A minibinder against a phage macro domain protein

The starting design was a helical minibinder of 68 residues, set against a macro domain protein from an unclassified Caudoviricetes phage. All structures and binding effects described here were computed, and none were measured.

Target sequence: MPVVRIEGDMFMDRQAHAYINTVNLQGVTGCGIAEIMKRKFKYACQEYRDACHNGDITLGKVFYTHSYATGNPQTIVHFPTKQAWRNPSQIAWIEAGLISLRAWLLRCEDGYILAMPLLGCKNGQLDRKDVDPLIDKYLGDISHVEVRLYHLV

Starting binder: MVDVSEEDKRIFNEFMRAMDRGRPRPYLPEFKESMRRLVAEIRREQGVEKPEPELKDDLFYWLKKNFR

Computed backbone of the complex, before any changes:
Amino acid sequence: MPVVRIEGDMFMDRQAHAYINTVNLQGVTGCGIAEIMKRKFKYACQEYRDACHNGDITLGKVFYTHSYATGNPQTIVHFPTKQAWRNPSQIAWIEAGLISLRAWLLRCEDGYILAMPLLGCKNGQLDRKDVDPLIDKYLGDISHVEVRLYHLV
Amino acid sequence: MVDVSEEDKRIFNEFMRAMDRGRPRPYLPEFKESMRRLVAEIRREQGVEKPEPELKDDLFYWLKKNFR
């Protein structure tokens, strides 16, 4: 399916089975989406922080956790976009992470819905003109999965 | 101390495998019943009268930590 681009708040998407959380390797929570993710999915984010401290998180590999916080089972997919929270993102890390995410989505069963933000373009300082094509390249042809890319204002 | 039976462990592990496979609707009636019972026991042992959302997050994390 082509990536569906939606203007709105991805946390209002009650049909999504998974949400992407953009993270760094230090386990440091920034502002915006990451702060909301930490509040809504406290222990999924704690598992991510524990994995950071154990050295289990690497750029280019997604790390997924599960949550029942909303009263429904959901997956939080932690997507490393930065090495340290103050550092900018690099496009190569985004591409490697998308390859990892694609491998996960190919294993998902029919009708899986992923909600995601744009990757590395706000705090990571990447140009969306460089990131958008990569998202379409790696996520835009998975026929059994719906990828919803949310544009937050 | 909350009593986590071998059947509760089996039910939880089956559910987690379904989640790991990206199953959109992991319908497990026995999972819902097992989790309801465990939530009630945790609340009794901890004396917690809080709303369910934070306890539900604690349940998944707690079970992973306590399956030893």

The binder lay across strands and loops of the target. From its first helix, Phe15, Met16 and Met19 covered the target's His66 and Pro73, and Asp20 hydrogen-bonded to His66. In the loop that followed, Gly22 paired backbone to backbone with the target's Glu109, and Arg23 formed a salt bridge with that residue. From the third helix, Phe60 rested on the target's His66, Ser67 and Tyr68, Asp58 and Tyr61 met its Tyr43, and Lys64 formed a salt bridge with its Glu47. Mutations below are always in the binder, and the starting design served as the first running best.

The first variant, p.Glu49Asp, left the binder's predicted hold on the target far tighter. Neither side chain at this loop position kept any lasting contact with the target. Elsewhere, the binder's Tyr27 reached the target's Pro73, Leu55 settled against its Tyr68, and Asp57 hydrogen-bonded to the Tyr68 backbone. The shorter side chain may have acted indirectly, by altering how the loop placed the third helix. This variant became the running best.

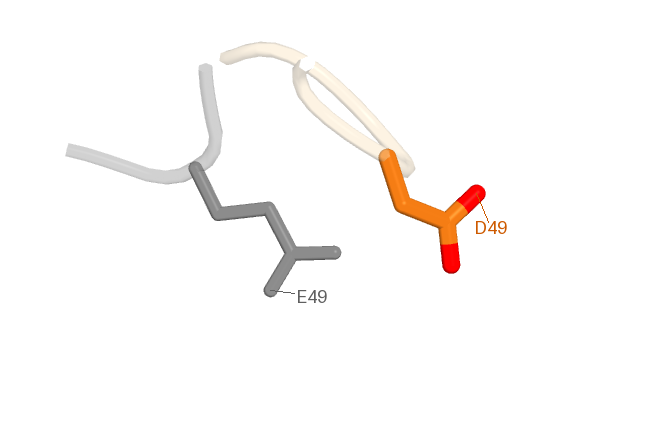
The p.Glu49Asp site, with the old binder laid onto the new pose and no target residue near enough to draw; close-ups show old side chains in gray, new ones in orange and target residues in blue. Each close-up shows one of several predicted models, with close polar atoms joined by dashes; only those that persist from model to model count as bonds in the text.

Our model estimated that p.Tyr61His diminished binding. Tyrosine at this third-helix position had rested against the target's Tyr43 and Glu47. Histidine kept those neighbors and added a hydrogen bond to Glu47, while the binder's Tyr27 lost touch with the target's Pro73. The larger ring may have covered this patch better, and an exposed hydrogen bond often adds little because it replaces bonds to water. Tyr61 stayed.

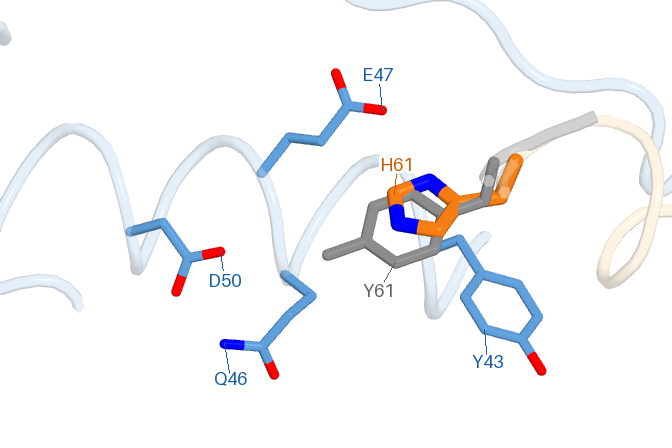
The p.Tyr61His mutation beside the target's Tyr43, Gln46, Glu47 and Asp50.

The p.Met16Arg and p.Tyr27Lys substitutions together greatly reduced predicted affinity. Met16 had lain against the target's His66, which arginine only grazed. Tyr27, in the second helix, had covered the target's Pro73, whereas lysine found no stable partner. Flexible, charged side chains were plausibly poor replacements against these rings, although the blame could not be divided between them. Both were dropped.

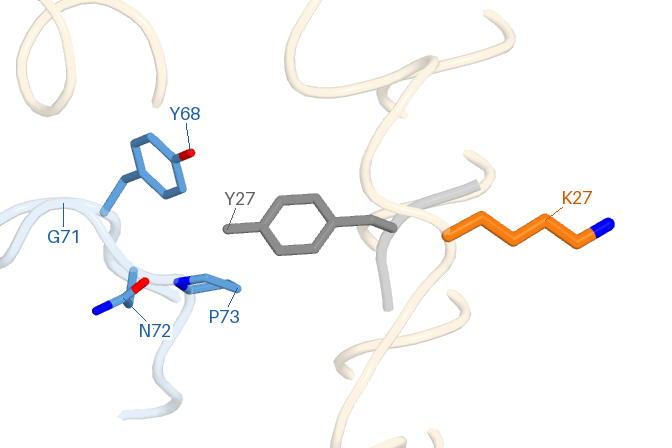
The p.Tyr27Lys mutation with the target's Tyr68, Gly71, Asn72 and Pro73.

With p.Met16Ala and p.Gly22Ala introduced, computed affinity fell sharply. The binder could no longer be placed reliably, so no new contacts could be read. Alanine lacked the reach that had brought Met16 to the target's His66, and it added a methyl group where Gly22 had paired with the target's Glu109 backbone. Either change might have mattered, and neither was kept.

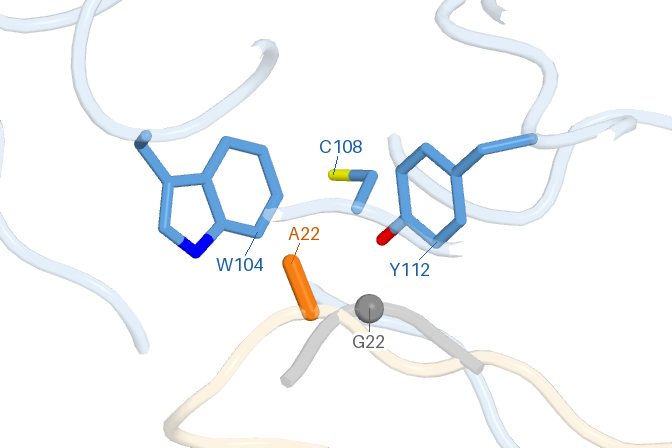
The p.Gly22Ala mutation near the target's Trp104, Cys108 and Tyr112.

Relative to the running best, p.Phe15Trp with p.Leu55Asn was predicted to bind much worse. Tryptophan met the target's Pro73 as phenylalanine had. Leu55 had leaned on the target's Tyr68, but asparagine left that ring and only brushed Ala69. Further along the third helix, Lys64 lost a hydrogen bond to the target's His66 backbone. Added bulk at 15 or lost nonpolar contact at 55 could have shifted the helices. The pair was set aside.

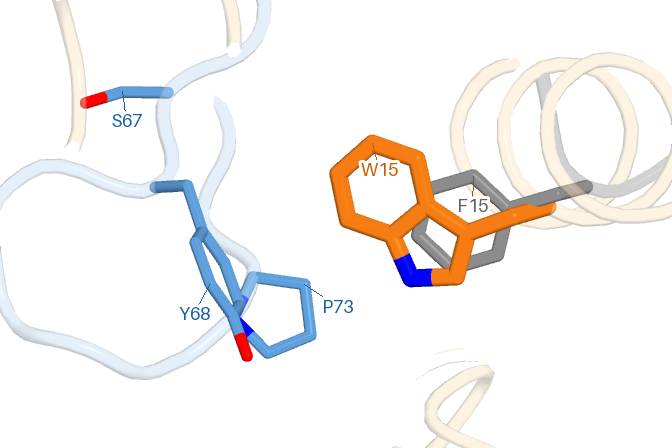
The p.Phe15Trp mutation with the target's Ser67, Tyr68 and Pro73.

The combination of p.Asn13Arg and p.Pro29Glu left the modelled hold tighter. Neither position, in the first and second helices respectively, engaged the target consistently before or after. The stretch between them rearranged: Arg23 exchanged its salt bridge with the target's Glu109 for a hydrogen bond to the Arg107 backbone, Pro24 moved onto Glu109, and the backbone of Arg25 hydrogen-bonded to Glu109. Arginine and glutamate both suit helices, and removing proline restores a backbone NH, so the benefit may have come through the binder's own shape. Both mutations entered the running best.

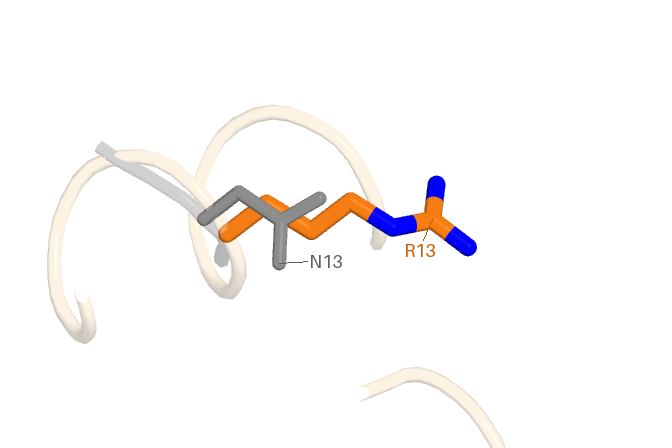
The p.Asn13Arg site, with no target residue near enough to draw.

Our model estimated that p.Gly22Lys with p.Pro24Arg severely diminished binding. Gly22 and Pro24 had both met the target's Glu109, and the variant gave no trustworthy bound arrangement. Positive charges might seem apt beside a glutamate, but they replaced the two residue types with the most distinctive backbone preferences, possibly reshaping the turn. The running best stood.

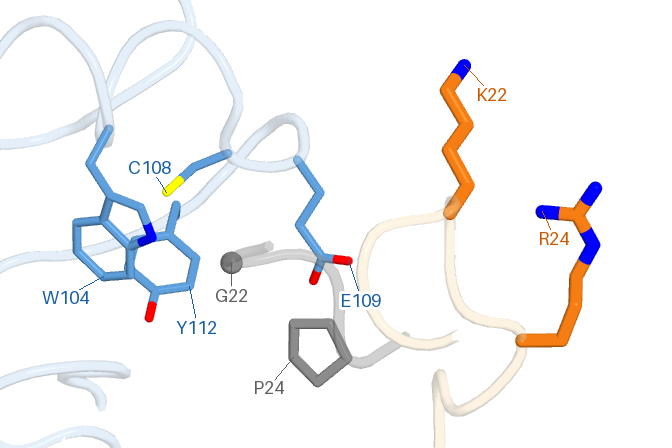
The p.Pro24Arg and p.Gly22Lys variant laid onto the earlier design's pose, with the target's Trp104, Cys108, Glu109 and Tyr112.

The p.Leu28Phe and p.Phe60Tyr substitutions strongly reduced expected affinity. Position 28, in the second helix, still touched the target's Pro73, and position 60 still lay over its His66, Ser67 and Tyr68. The binder's Lys32 lost a hydrogen bond to the target's Asn72, but the contacts hardly explained so large a drop. Crowding by either larger side chain was one possibility. Neither was retained.

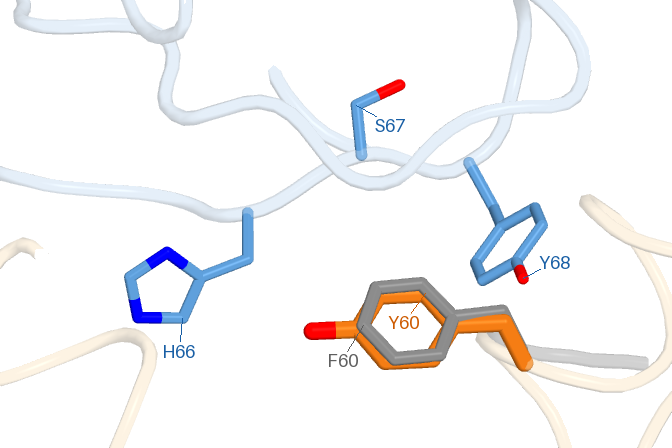
The p.Phe60Tyr mutation against the target's His66, Ser67 and Tyr68.

With p.Met19Thr and p.Lys56Leu introduced, predicted affinity rose. Met19 had spanned the target's His66, Pro73 and Gln74, while threonine touched only His66. Leucine replaced lysine against the target's Tyr68, offering that ring an uncharged, nonpolar partner. The binder's Phe31 and Lys32 now reached the target's Pro73, and Pro53 met its Gly71. A shorter residue at 19 may have let the second helix approach, though neither mutation was tested alone. Both were carried forward.

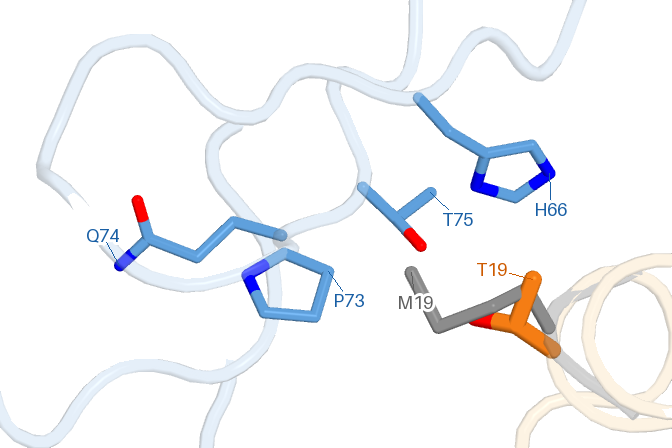
The p.Met19Thr mutation with the target's His66, Pro73, Gln74 and Thr75.

Relative to the running best, p.Asp20Val with p.Arg25Leu probably bound far worse, according to the model. Asp20 had hydrogen-bonded to the target's His66 and, through its backbone, to Trp104; valine only skimmed Trp104 and Arg107. Arg25 had formed a salt bridge with the target's Glu109 and a hydrogen bond to its Asp110 backbone. Leucine kept the backbone bond to Glu109 and touched His17, but could supply neither side-chain interaction. This acidic loop and the histidine seemed to prefer polar partners, and the pair was discarded.

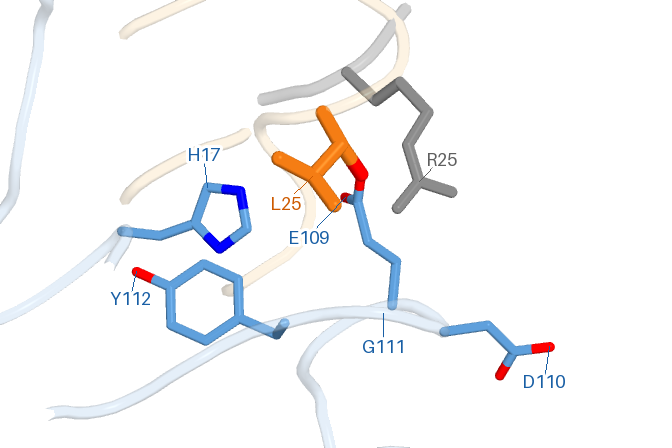
The p.Arg25Leu mutation with the target's His17, Glu109, Asp110, Gly111 and Tyr112.

Together, p.Thr19Asn and p.Gly22Leu left the predicted hold looser. Asparagine hydrogen-bonded to the target's His66, where threonine had simply rested, but the binder's Asp20 lost its bonds to His66 and Trp104. Leucine preserved the backbone pairing with the target's Glu109 and reached Trp104, Arg107 and Cys108. Position 22 could therefore accommodate a side chain, although the new contacts apparently did not repay what Asp20 gave up. Neither mutation was adopted.

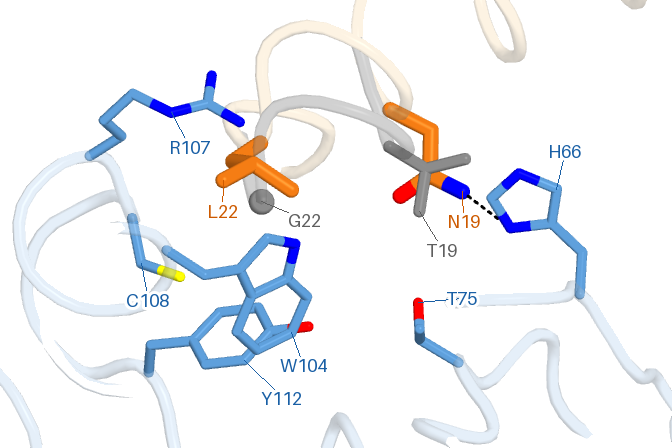
The p.Gly22Leu and p.Thr19Asn mutations with the target's His66, Thr75, Trp104, Arg107, Cys108 and Tyr112.

Our model estimated that p.Phe31Met with p.Tyr61Ala diminished binding. Phe31 had bridged the target's Tyr68 and Pro73, whereas methionine made only glancing contact with Tyr68. Alanine at 61 still met the target's Tyr43 but fell short of Glu47. As with histidine earlier, a smaller residue there may have covered too little surface. The running best was unchanged.

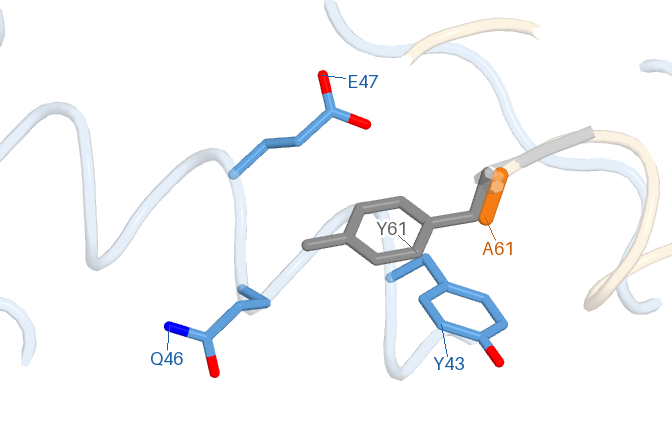
The p.Tyr61Ala mutation beside the target's Tyr43, Gln46 and Glu47.

The p.Asp57Leu substitution greatly reduced predicted affinity. Asp57, in the third helix, had nestled among the target's Tyr43, Tyr68 and Ala69, hydrogen-bonding to the backbone of the last two. Leucine lay against Lys42 and Tyr43 instead, and the binder's Phe31 and Pro53 lost the target's Pro73 and Gly71. A carboxylate can accept hydrogen bonds from backbone NH groups and a hydrocarbon cannot, which likely explained the loss. This mutation came alone, so the cost could be assigned to it, and Asp57 stayed.

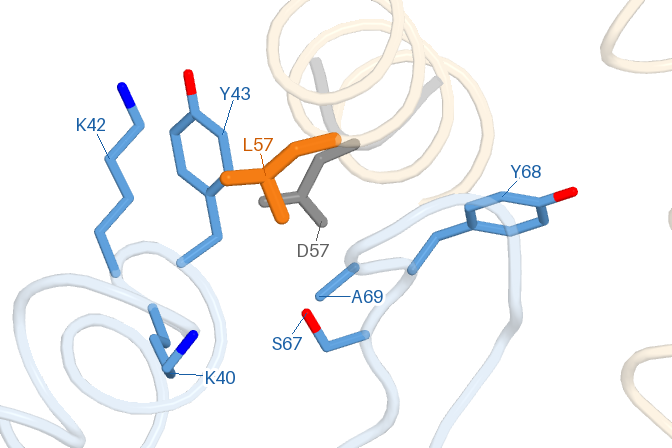
The p.Asp57Leu mutation with the target's Lys40, Lys42, Tyr43, Ser67, Tyr68 and Ala69.

With p.Thr19Val and p.Leu56Ile introduced, computed affinity fell. Valine still touched the target's His66 and isoleucine its Tyr68, but the binder's Phe31 and Pro53 again drew away from the target's Pro73 and Gly71. Losing a hydroxyl at 19 or moving a branch closer to the backbone at 56 may have disturbed the fit. Thr19 and Leu56 remained.

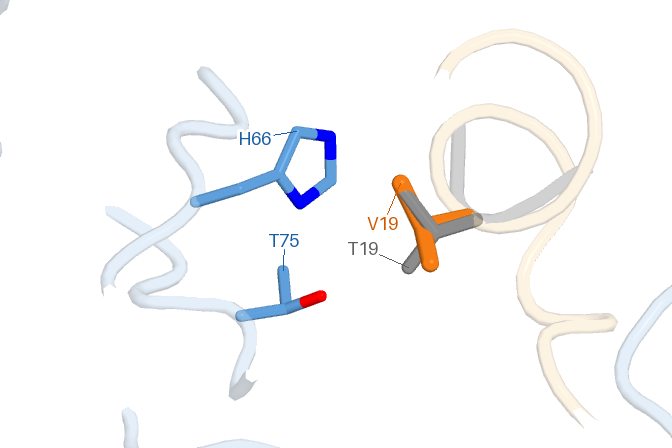
The p.Thr19Val mutation near the target's His66 and Thr75.

Relative to the running best, p.Phe31Met with p.Lys64Arg was expected to bind about the same. Methionine again gave up the target's Pro73 and scarcely reached Tyr68. Arginine, like lysine, formed a salt bridge with the target's Glu47 and a hydrogen bond to its His66 backbone. Unless arginine masked a cost, the ring at 31 was dispensable, which pointed to p.Tyr61Ala as the likelier cause of the earlier loss. The variant was not carried forward.

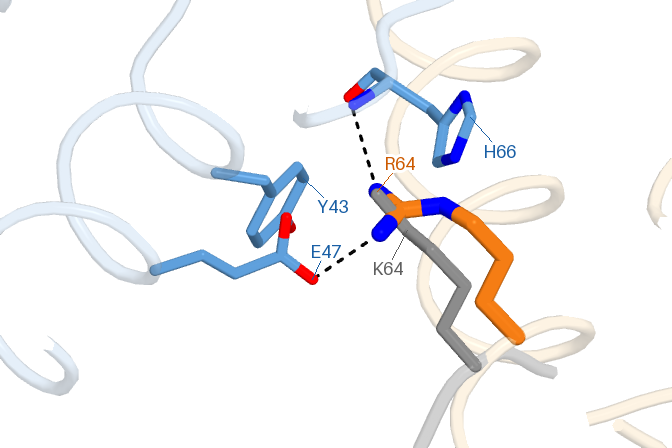
The p.Lys64Arg mutation with the target's Tyr43, Glu47 and His66.

The pairing of p.Pro24Asp and p.Phe60Val left the modelled hold much looser. Where proline had rested on the target's Glu109, aspartate brought a like charge close to it. Valine kept the target's Tyr68 but could not span His66 and Ser67 as phenylalanine had. Repulsion and lost coverage were both plausible causes, and both mutations were dropped.

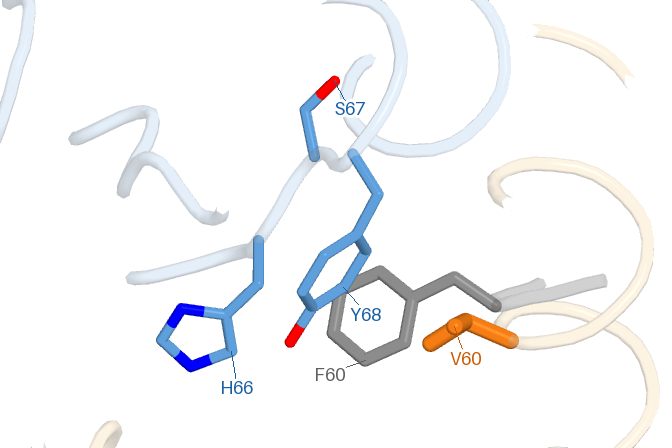
The p.Phe60Val mutation with the target's His66, Ser67 and Tyr68.

Our model estimated that p.Arg25Gly with p.Asp57Pro sharply diminished binding. Glycine retained the backbone bond to the target's Glu109 but lost the salt bridge and the bond to Asp110. Proline touched only the target's Tyr43, abandoning Tyr68 and Ala69. Like leucine at each position before, neither could supply the polar side chain, and both may also have unsettled their helices. The running best stood.

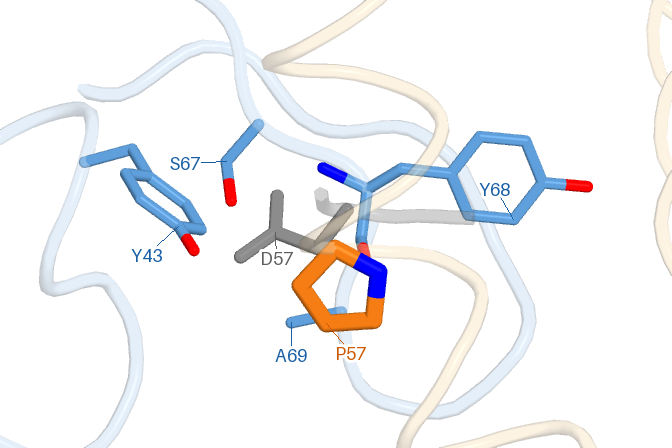
The p.Asp57Pro mutation with the target's Tyr43, Ser67, Tyr68 and Ala69.

The best design overall carried p.Asn13Arg, p.Met19Thr, p.Pro29Glu, p.Glu49Asp and p.Lys56Leu. It was predicted to bind far better than the start, with a confidently modelled interface.

Final binder: MVDVSEEDKRIFREFMRATDRGRPRPYLEEFKESMRRLVAEIRREQGVDKPEPELLDDLFYWLKKNFR

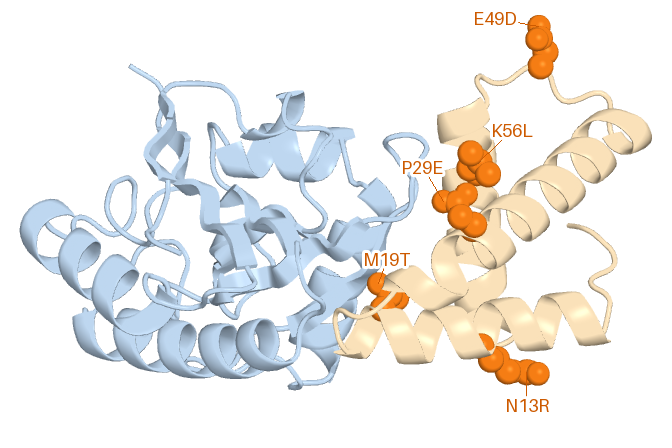
The whole final complex, with the target in pale blue, the binder in pale orange and side chains that differ from the start as orange spheres.

The predictions favored a binder with a largely nonpolar center over the target's His66, Tyr68 and Pro73, supplied by Phe15, Met16, Thr19, Leu28, Leu56 and Phe60. Around it they favored matched polar groups: Asp57 for the target's Tyr68 and Ala69 backbone, Asp20 for its His66, Arg25 for its Glu109 and Asp110, and a positive residue at 64 for its Glu47. Tyrosine was preferred at 61, against the target's Tyr43, and Gly22 and Pro24 at the turn beside its Glu109. Away from the interface, they favored Asp49, and Arg13 together with Glu29.

The predictions argued against nonpolar replacements for the polar anchors, a negative charge beside the target's Glu109, and enlarging or shrinking the central side chains, the paired change to Thr19 excepted. The evidence was clearest for positions 49, 57 and 61, which were mutated alone; the other preferences were inferred from contacts and paired mutations.